Reshaping a nanobody against a secreted Paracoccaceae protein

The target was a secreted protein from the bacterial family Paracoccaceae, possibly a single domain of it. Its binding site combined aromatic side chains and accessible strand backbone with loops rich in acidic residues.

Target sequence: MRIAALIALVASPALGADDRPLSAEAFAALTTGRTITYSSGGIYYGTEQYLPGRRVIWTFGDYCQEGRWDARDDMICFTYEDDEAPSCWIFRRRADGLAAWDDDDPEGEPLVSTYQSRAPMACGPEVGV

Starting nanobody sequence: QVQLQESGGGLVQAGGSLRLSCAGSGRISDFLLVAWFRQAPGKEREFVSSILMKNGRTVYRDSVKGRFTIARDNAANAVYLQMNSLKPEDTAVYYCAARRLSEIDFYWGQGTQVTVSS

Predicted complex (target, then binder):
Amino acid sequence: MRIAALIALVASPALGADDRPLSAEAFAALTTGRTITYSSGGIYYGTEQYLPGRRVIWTFGDYCQEGRWDARDDMICFTYEDDEAPSCWIFRRRADGLAAWDDDDPEGEPLVSTYQSRAPMACGPEVGV
Amino acid sequence: QVQLQESGGGLVQAGGSLRLSCAGSGRISDFLLVAWFRQAPGKEREFVSSILMKNGRTVYRDSVKGRFTIARDNAANAVYLQMNSLKPEDTAVYYCAARRLSEIDFYWGQGTQVTVSS
């Protein structure tokens, strides 16, 4: 009987889900020291390394970009290189990772974390930075 | 299937300028990003610059910052690389590449030769 109830739990998208946007502190606790891969609709989107001091390194698979994040209202906003316009996302915790919605498309397909490690991104000096 | 074509390469003296163009058979604004790579003889292909098609954000390798400018022109269905203050070390075949949101791999053009003489 409990196995049948756990099958319904496996089918439940709400298991471990929290619909509240992550605070700056919660986001930092879940990300700092990790390299996290994000996908959209099951297809690789990009990879972000989270460093101490709210620093990040991002790639779409093309080149590594250095940046930082900050919290703004219910959003986590990323600024890369010398860009003046941040890219803002609503992050929520899921049972097996993170989900993020673009603030310009909050009802659209989210990014979903699909892999994470404590290893740095493979950005060589010639590719990188 | 979209095909990318580079143009604007050629021979130029050091300190000179060239403007490369990347055009596609389909709508280039539908890509997630468009990038320029280059490959000099005997060297590995290296990133030069990219532009995110949604919002126009640009990335440059350090050695070209301040000299090269990537720009999009959606009305002309093209992405450009303006190359100023060219140096002999910029001599390479330049490739346009583009990545769709739905794919991990890049579509590649055939390349255009840039030669900077001293």

Every structure and outcome here was predicted computationally, and none was tested by experiment. Residues are numbered sequentially along each chain, not by an antibody scheme.

At the start, the binder's L32 and L33 in CDR1 and L52 in CDR2 gathered around target F60. In CDR3, R99 hydrogen bonded to the backbone of target Y44, Y45 and F60, while L101 and I104 lay against target Y45 and Y44, respectively. Framework residues covered target Y63, and binder R57 formed a salt bridge with target D83. Each mutant was made from the current lead, the best design up to that point, and compared with it.

Swapping S to R at position 102, in CDR3, made predicted affinity fall. The serine had only grazed target I43, and the mutant could not be placed on the target with confidence. Added bulk or positive charge may have been unwelcome, but such a light contact offered little explanation.

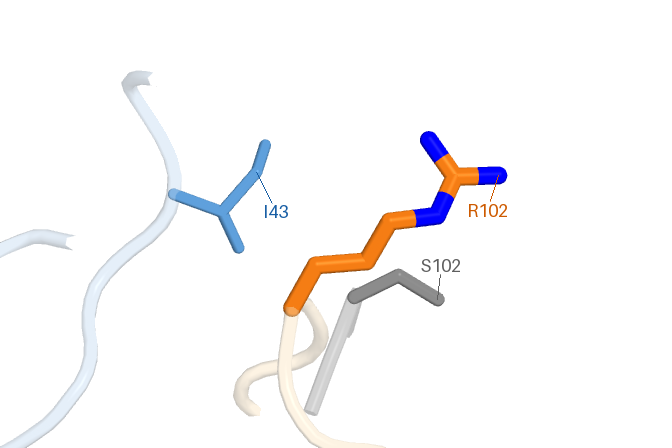
S to R at position 102 near target I43, overlaid on the earlier pose, with the old side chain gray, the new one orange and target residues blue. In every panel, a dashed line is a polar contact in that particular model; the discussion ignores those that don't recur across predictions.

The mutant with F to Y at position 106, also in CDR3, scored above the starting design and became the current lead. Phenylalanine had rested on target G61 and D62, and tyrosine kept the D62 contact, where its hydroxyl plausibly suited the carboxylate. Elsewhere, binder L33, F47 and S50 lost their contacts with target D62, while binder K54 gained a salt bridge to target D105. The benefit could have come from the hydroxyl or from this wider adjustment.

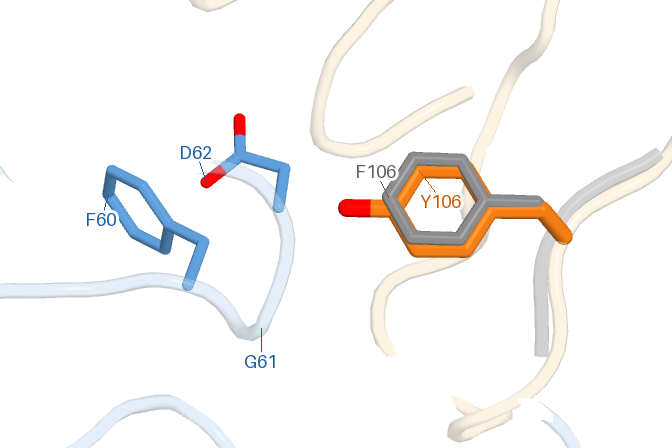
F to Y at position 106, shown with target F60, G61 and D62.

With E to W at position 103, predicted binding was reduced. Both side chains at this CDR3 position merely brushed target I43, so the large indole found no real surface to cover. Meanwhile, binder L32 came away from target F60, and binder L101 from target Y45. The swap seemed to disturb neighboring packing while adding little of its own.

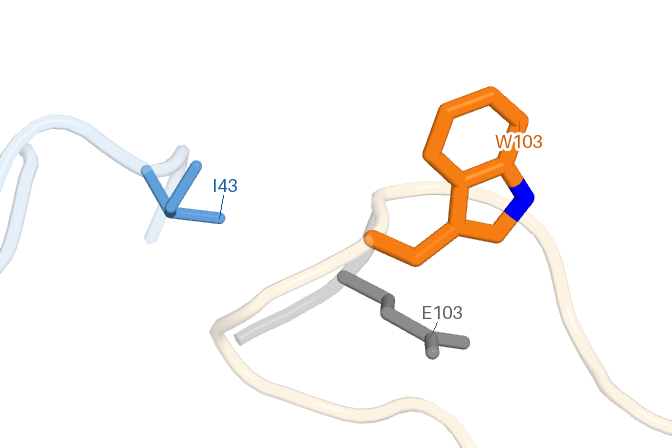
E to W at position 103, beside target I43.

A mutant combining L to F at position 52 with L to M at position 101 scored far below the current lead. Binder L52 in CDR2 had packed against target F60, and L101 in CDR3 against target Y45, but no reliable arrangement emerged for the mutant. Both swaps preserved hydrophobic character, which suggested that shape mattered too: phenylalanine is larger and flatter than leucine, and methionine longer and more flexible. Either swap, or both, could have been responsible.

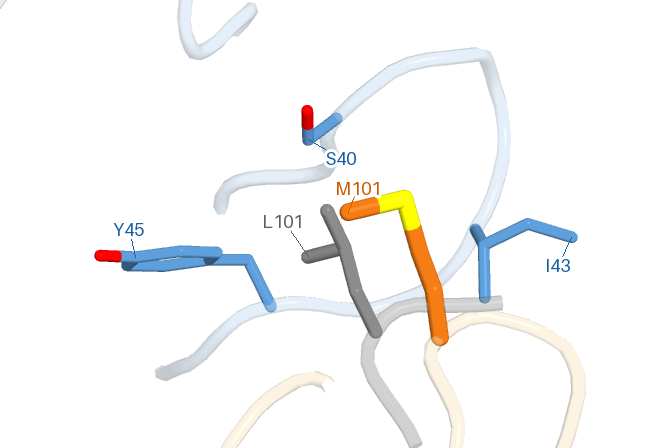
L to M at position 101, with target S40, I43 and Y45.

Changing K to H at position 54, in CDR2, was computed to be unfavorable. Lysine had lain against target D105 and formed a salt bridge with it, whereas histidine found no lasting partner. Histidine is shorter and mostly uncharged at neutral pH, so it probably lacked both the reach and the charge for that role. Binder R57 also lost its packing against target D83, and a new contact between binder R61 and target E126 evidently did not compensate.

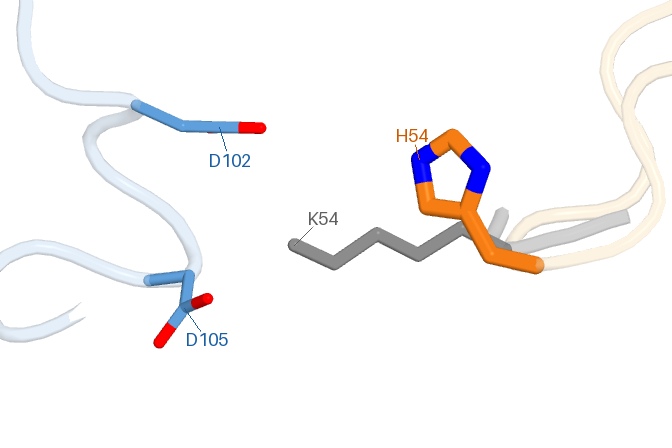
K to H at position 54, with target D102 and D105.

Predicted affinity fell sharply when L to P at position 33 was paired with R to N at position 57. In the current lead, L33 in CDR1 touched target F60, and R57 in CDR2 made its salt bridge with target D83. The mutant's placement was uncertain. Proline restricts the backbone and removes an amide hydrogen, while asparagine is short and cannot form a salt bridge. Each offered a plausible cause, and their effects could not be separated.

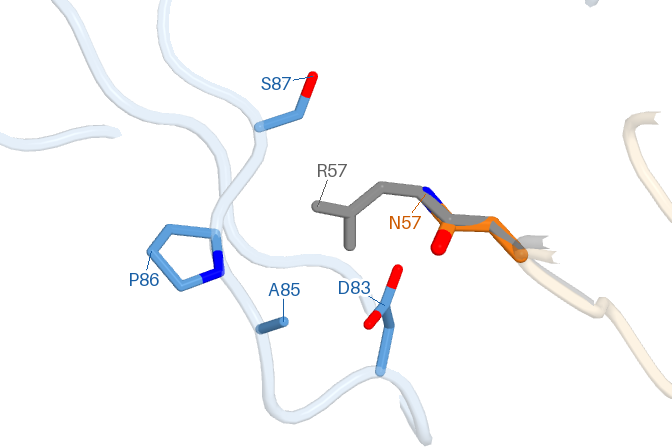
R to N at position 57, overlaid on the earlier pose, with target D83, A85, P86 and S87.

The swap of E to K at position 103 was far inferior by the score. Glutamate had made only glancing contact with target I43, yet with lysine the binder had no dependable docked position. Direct contacts did not explain so large a change. Since neutral tryptophan had cost less than positive lysine, one possibility was that negative charge helped this stretch of CDR3, perhaps by influencing the loop's own shape.

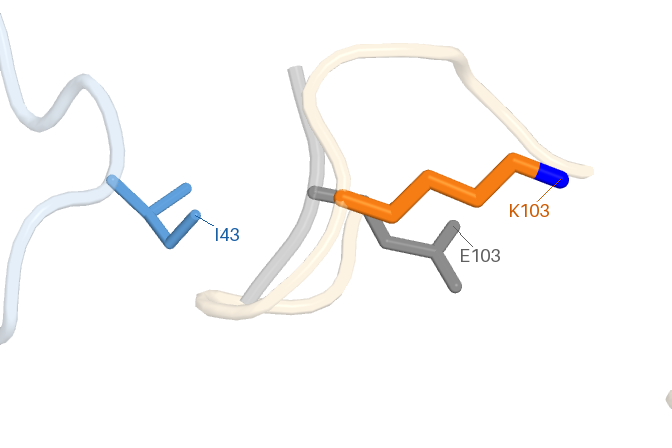
E to K at position 103, next to target I43.

Replacing R with K at position 99 greatly reduced predicted binding. This CDR3 arginine had hydrogen bonded to the backbone of target Y44, Y45 and F60, and the lysine mutant yielded no trustworthy complex. Lysine keeps the charge but ends in a single amino group, whereas arginine's flat guanidinium can donate hydrogen bonds across a wider span. The target backbone appeared to need that geometry.

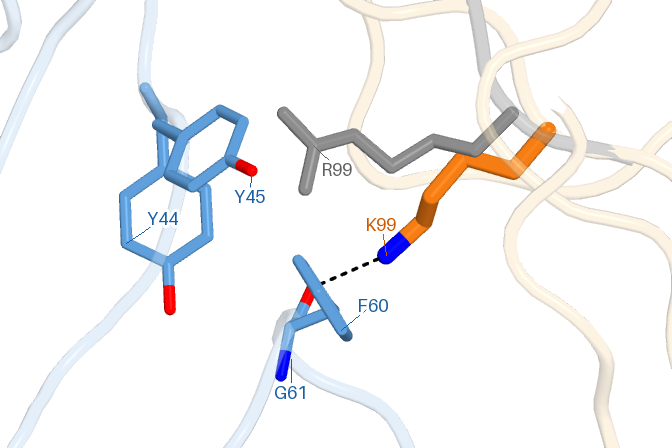
R to K at position 99, with target Y44, Y45, F60 and G61.

Combining S to N at position 50 with R to K at position 99 also scored far below the current lead. S50 in CDR2 had no persistent target contact by then, and R99 again gave up its hold on the target backbone, leaving the binding mode unresolved. The lysine swap alone had been enough for a large drop, so this mutant showed only that asparagine did not rescue it.

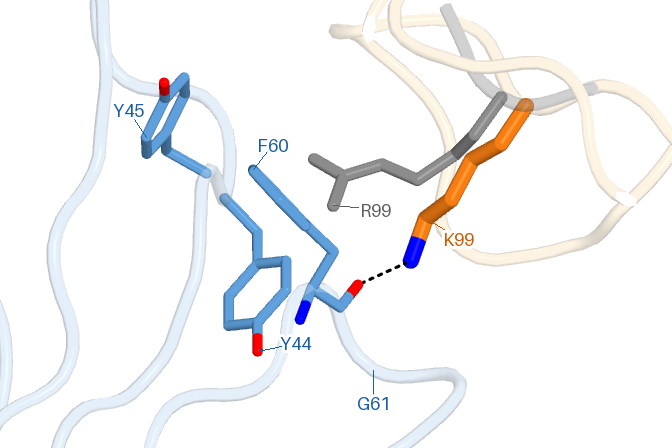
R to K at position 99 in the double mutant, with target Y44, Y45, F60 and G61.

The change from L to I at position 32, in CDR1, was computed to be strongly unfavorable. Leucine had touched both target Y45 and F60 in the current lead, but the isoleucine mutant could not be confidently positioned. The two residues are isomers, so size and hydrophobicity were unlikely causes. Isoleucine branches right next to the backbone, which may have altered the loop or fitted poorly against the target's rings.

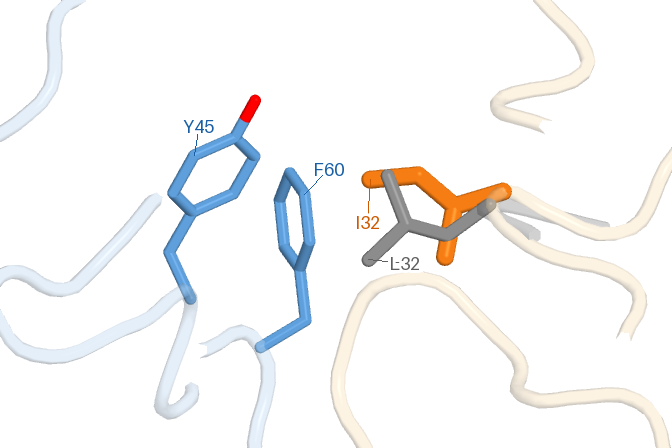
L to I at position 32, overlaid on the earlier pose, with target Y45 and F60.

Predicted affinity rose with I to E at position 104, and this mutant became the current lead, carrying Y106 with it. Like isoleucine, the CDR3 glutamate lay against target Y44. Its methylene groups can cover part of a ring while the carboxylate stays in water, which may have suited this spot. Binder L101 gained contact with target S40, and the binder's own D62 gained a backbone hydrogen bond to target Y63, although binder L32 lost touch with target F60. The result fitted the idea that this part of CDR3 favored negative charge, though no salt bridge to the target accounted for it.

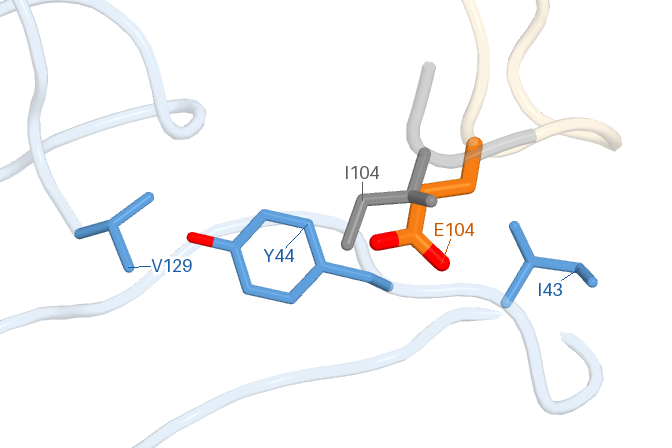
I to E at position 104, with target I43, Y44 and V129.

Swapping Y to S at position 106 made predicted affinity fall steeply. In the current lead, tyrosine both packed against target D62 and hydrogen bonded to it; with serine, the complex was poorly defined. Serine also carries a hydroxyl, but it probably could not reach the same point, and it had no ring to supply the packing.

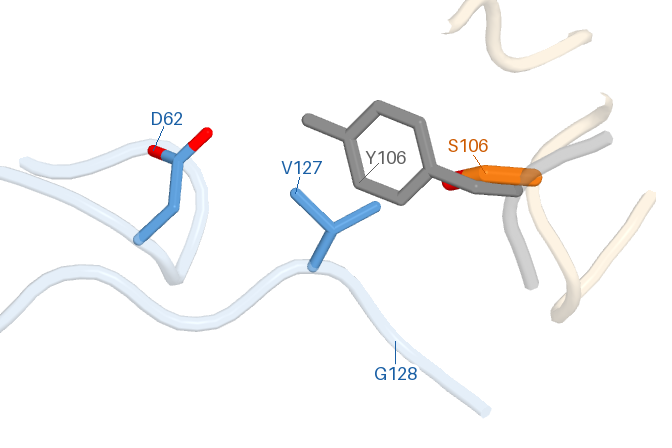
Y to S at position 106, with target D62, V127 and G128.

The mutant with R to F at position 99 was far inferior by the score. Arginine had still been bonding to the backbone of target Y44, Y45 and F60, and no convincing placement was found without it. A phenyl ring might seem a natural partner for those aromatic residues, but the bonds were to their main chain, and phenylalanine's side chain has no donor to offer. Together with the lysine result, this pointed to a specific need for guanidinium.

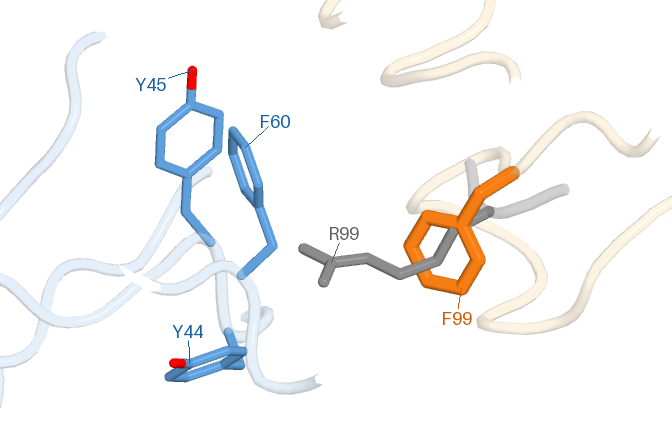
R to F at position 99, with target Y44, Y45 and F60.

With K to R at position 54, predicted binding was reduced. The CDR2 lysine now paired with target D102, and arginine kept that salt bridge, while binder V59 gained contact with target Y63. These contacts did not explain the decline. With both histidine and arginine scoring below lysine, its slim, flexible shape may have mattered alongside its charge.

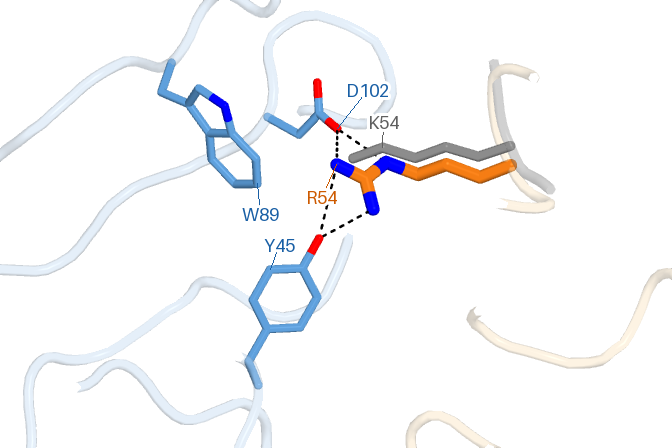
K to R at position 54, with target Y45, W89 and D102.

Changing Y to N at position 106 was computed to be highly unfavorable. Tyrosine's packing and hydrogen bond with target D62 gave way to a complex too uncertain to interpret. Asparagine can donate hydrogen bonds, but like serine it is short and lacks a ring. Because phenylalanine had supported a defined interface, the ring looked like the main requirement here, and the hydroxyl like a refinement.

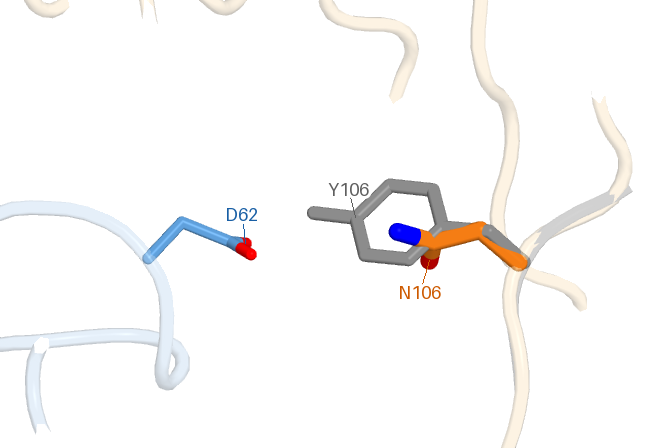
Y to N at position 106, overlaid on the earlier pose, with target D62.

A mutant joining L to F at position 32 with R to P at position 100 improved predicted binding and became the current lead. In CDR1, L32 had been touching only target Y45, whereas F32 reached both Y45 and F60. Like leucine and unlike isoleucine, phenylalanine is unbranched next to the backbone, and its broad ring plausibly suited this aromatic patch. Position 100 in CDR3 had no steady contact with the target before or after, although proline may have stiffened the loop and did remove a positive charge. Binder R57 gained packing against target F60, and binder V59 against target Y63. Binder R99 lost its hydrogen bonds to the backbone of target Y45 and F60 but kept the one to Y44. Neither swap was tested alone, so the credit belonged to the pair.

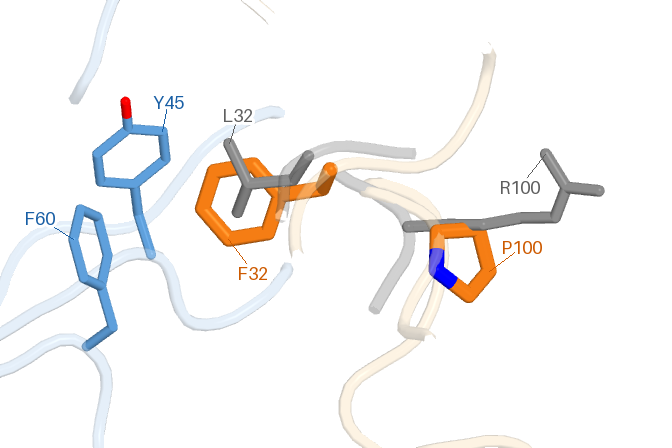
L to F at position 32 and R to P at position 100, with target Y45 and F60.

That mutant was the best design overall. Carrying F32, P100, E104 and Y106, it scored far above the start, and its interface was predicted with confidence.

Final nanobody sequence: QVQLQESGGGLVQAGGSLRLSCAGSGRISDFFLVAWFRQAPGKEREFVSSILMKNGRTVYRDSVKGRFTIARDNAANAVYLQMNSLKPEDTAVYYCAARPLSEEDYYWGQGTQVTVSS

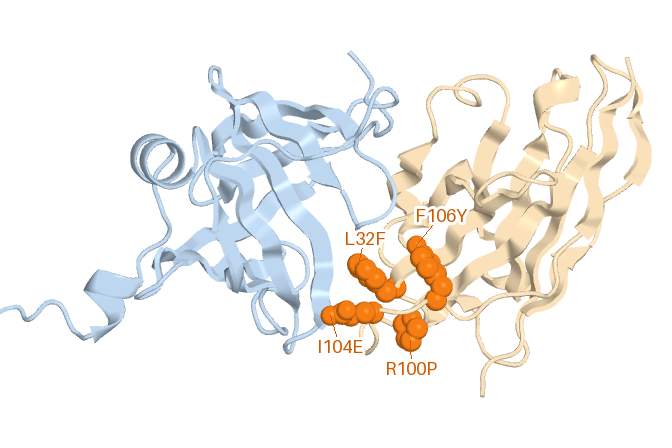
The whole final complex, with the target pale blue, the binder pale orange and the side chains that differ from the start as orange spheres.

Taken together, the predictions favored a binder that covered target Y45 and F60 with well-fitted hydrophobic side chains, here F32, L33, L52 and L101. They favored arginine at binder position 99 to engage the target backbone around Y44, and an aromatic ring at position 106, preferably tyrosine, against target D62. Around this core, the binder's basic residues met the target's acids: K54 with D102, R57 with D83, R61 with E126, and K65 with E81 and D82. Of these, only position 54 was varied alone, and lysine was preferred there.

The target's acidity did not make positive charge useful everywhere. In CDR3, the predictions favored glutamate at positions 103 and 104 and accepted proline at 100 alongside F32. They argued against arginine at 102, lysine or tryptophan at 103, isoleucine at 32 and small polar residues at 106, and against assuming that a chemically similar side chain could stand in at the core.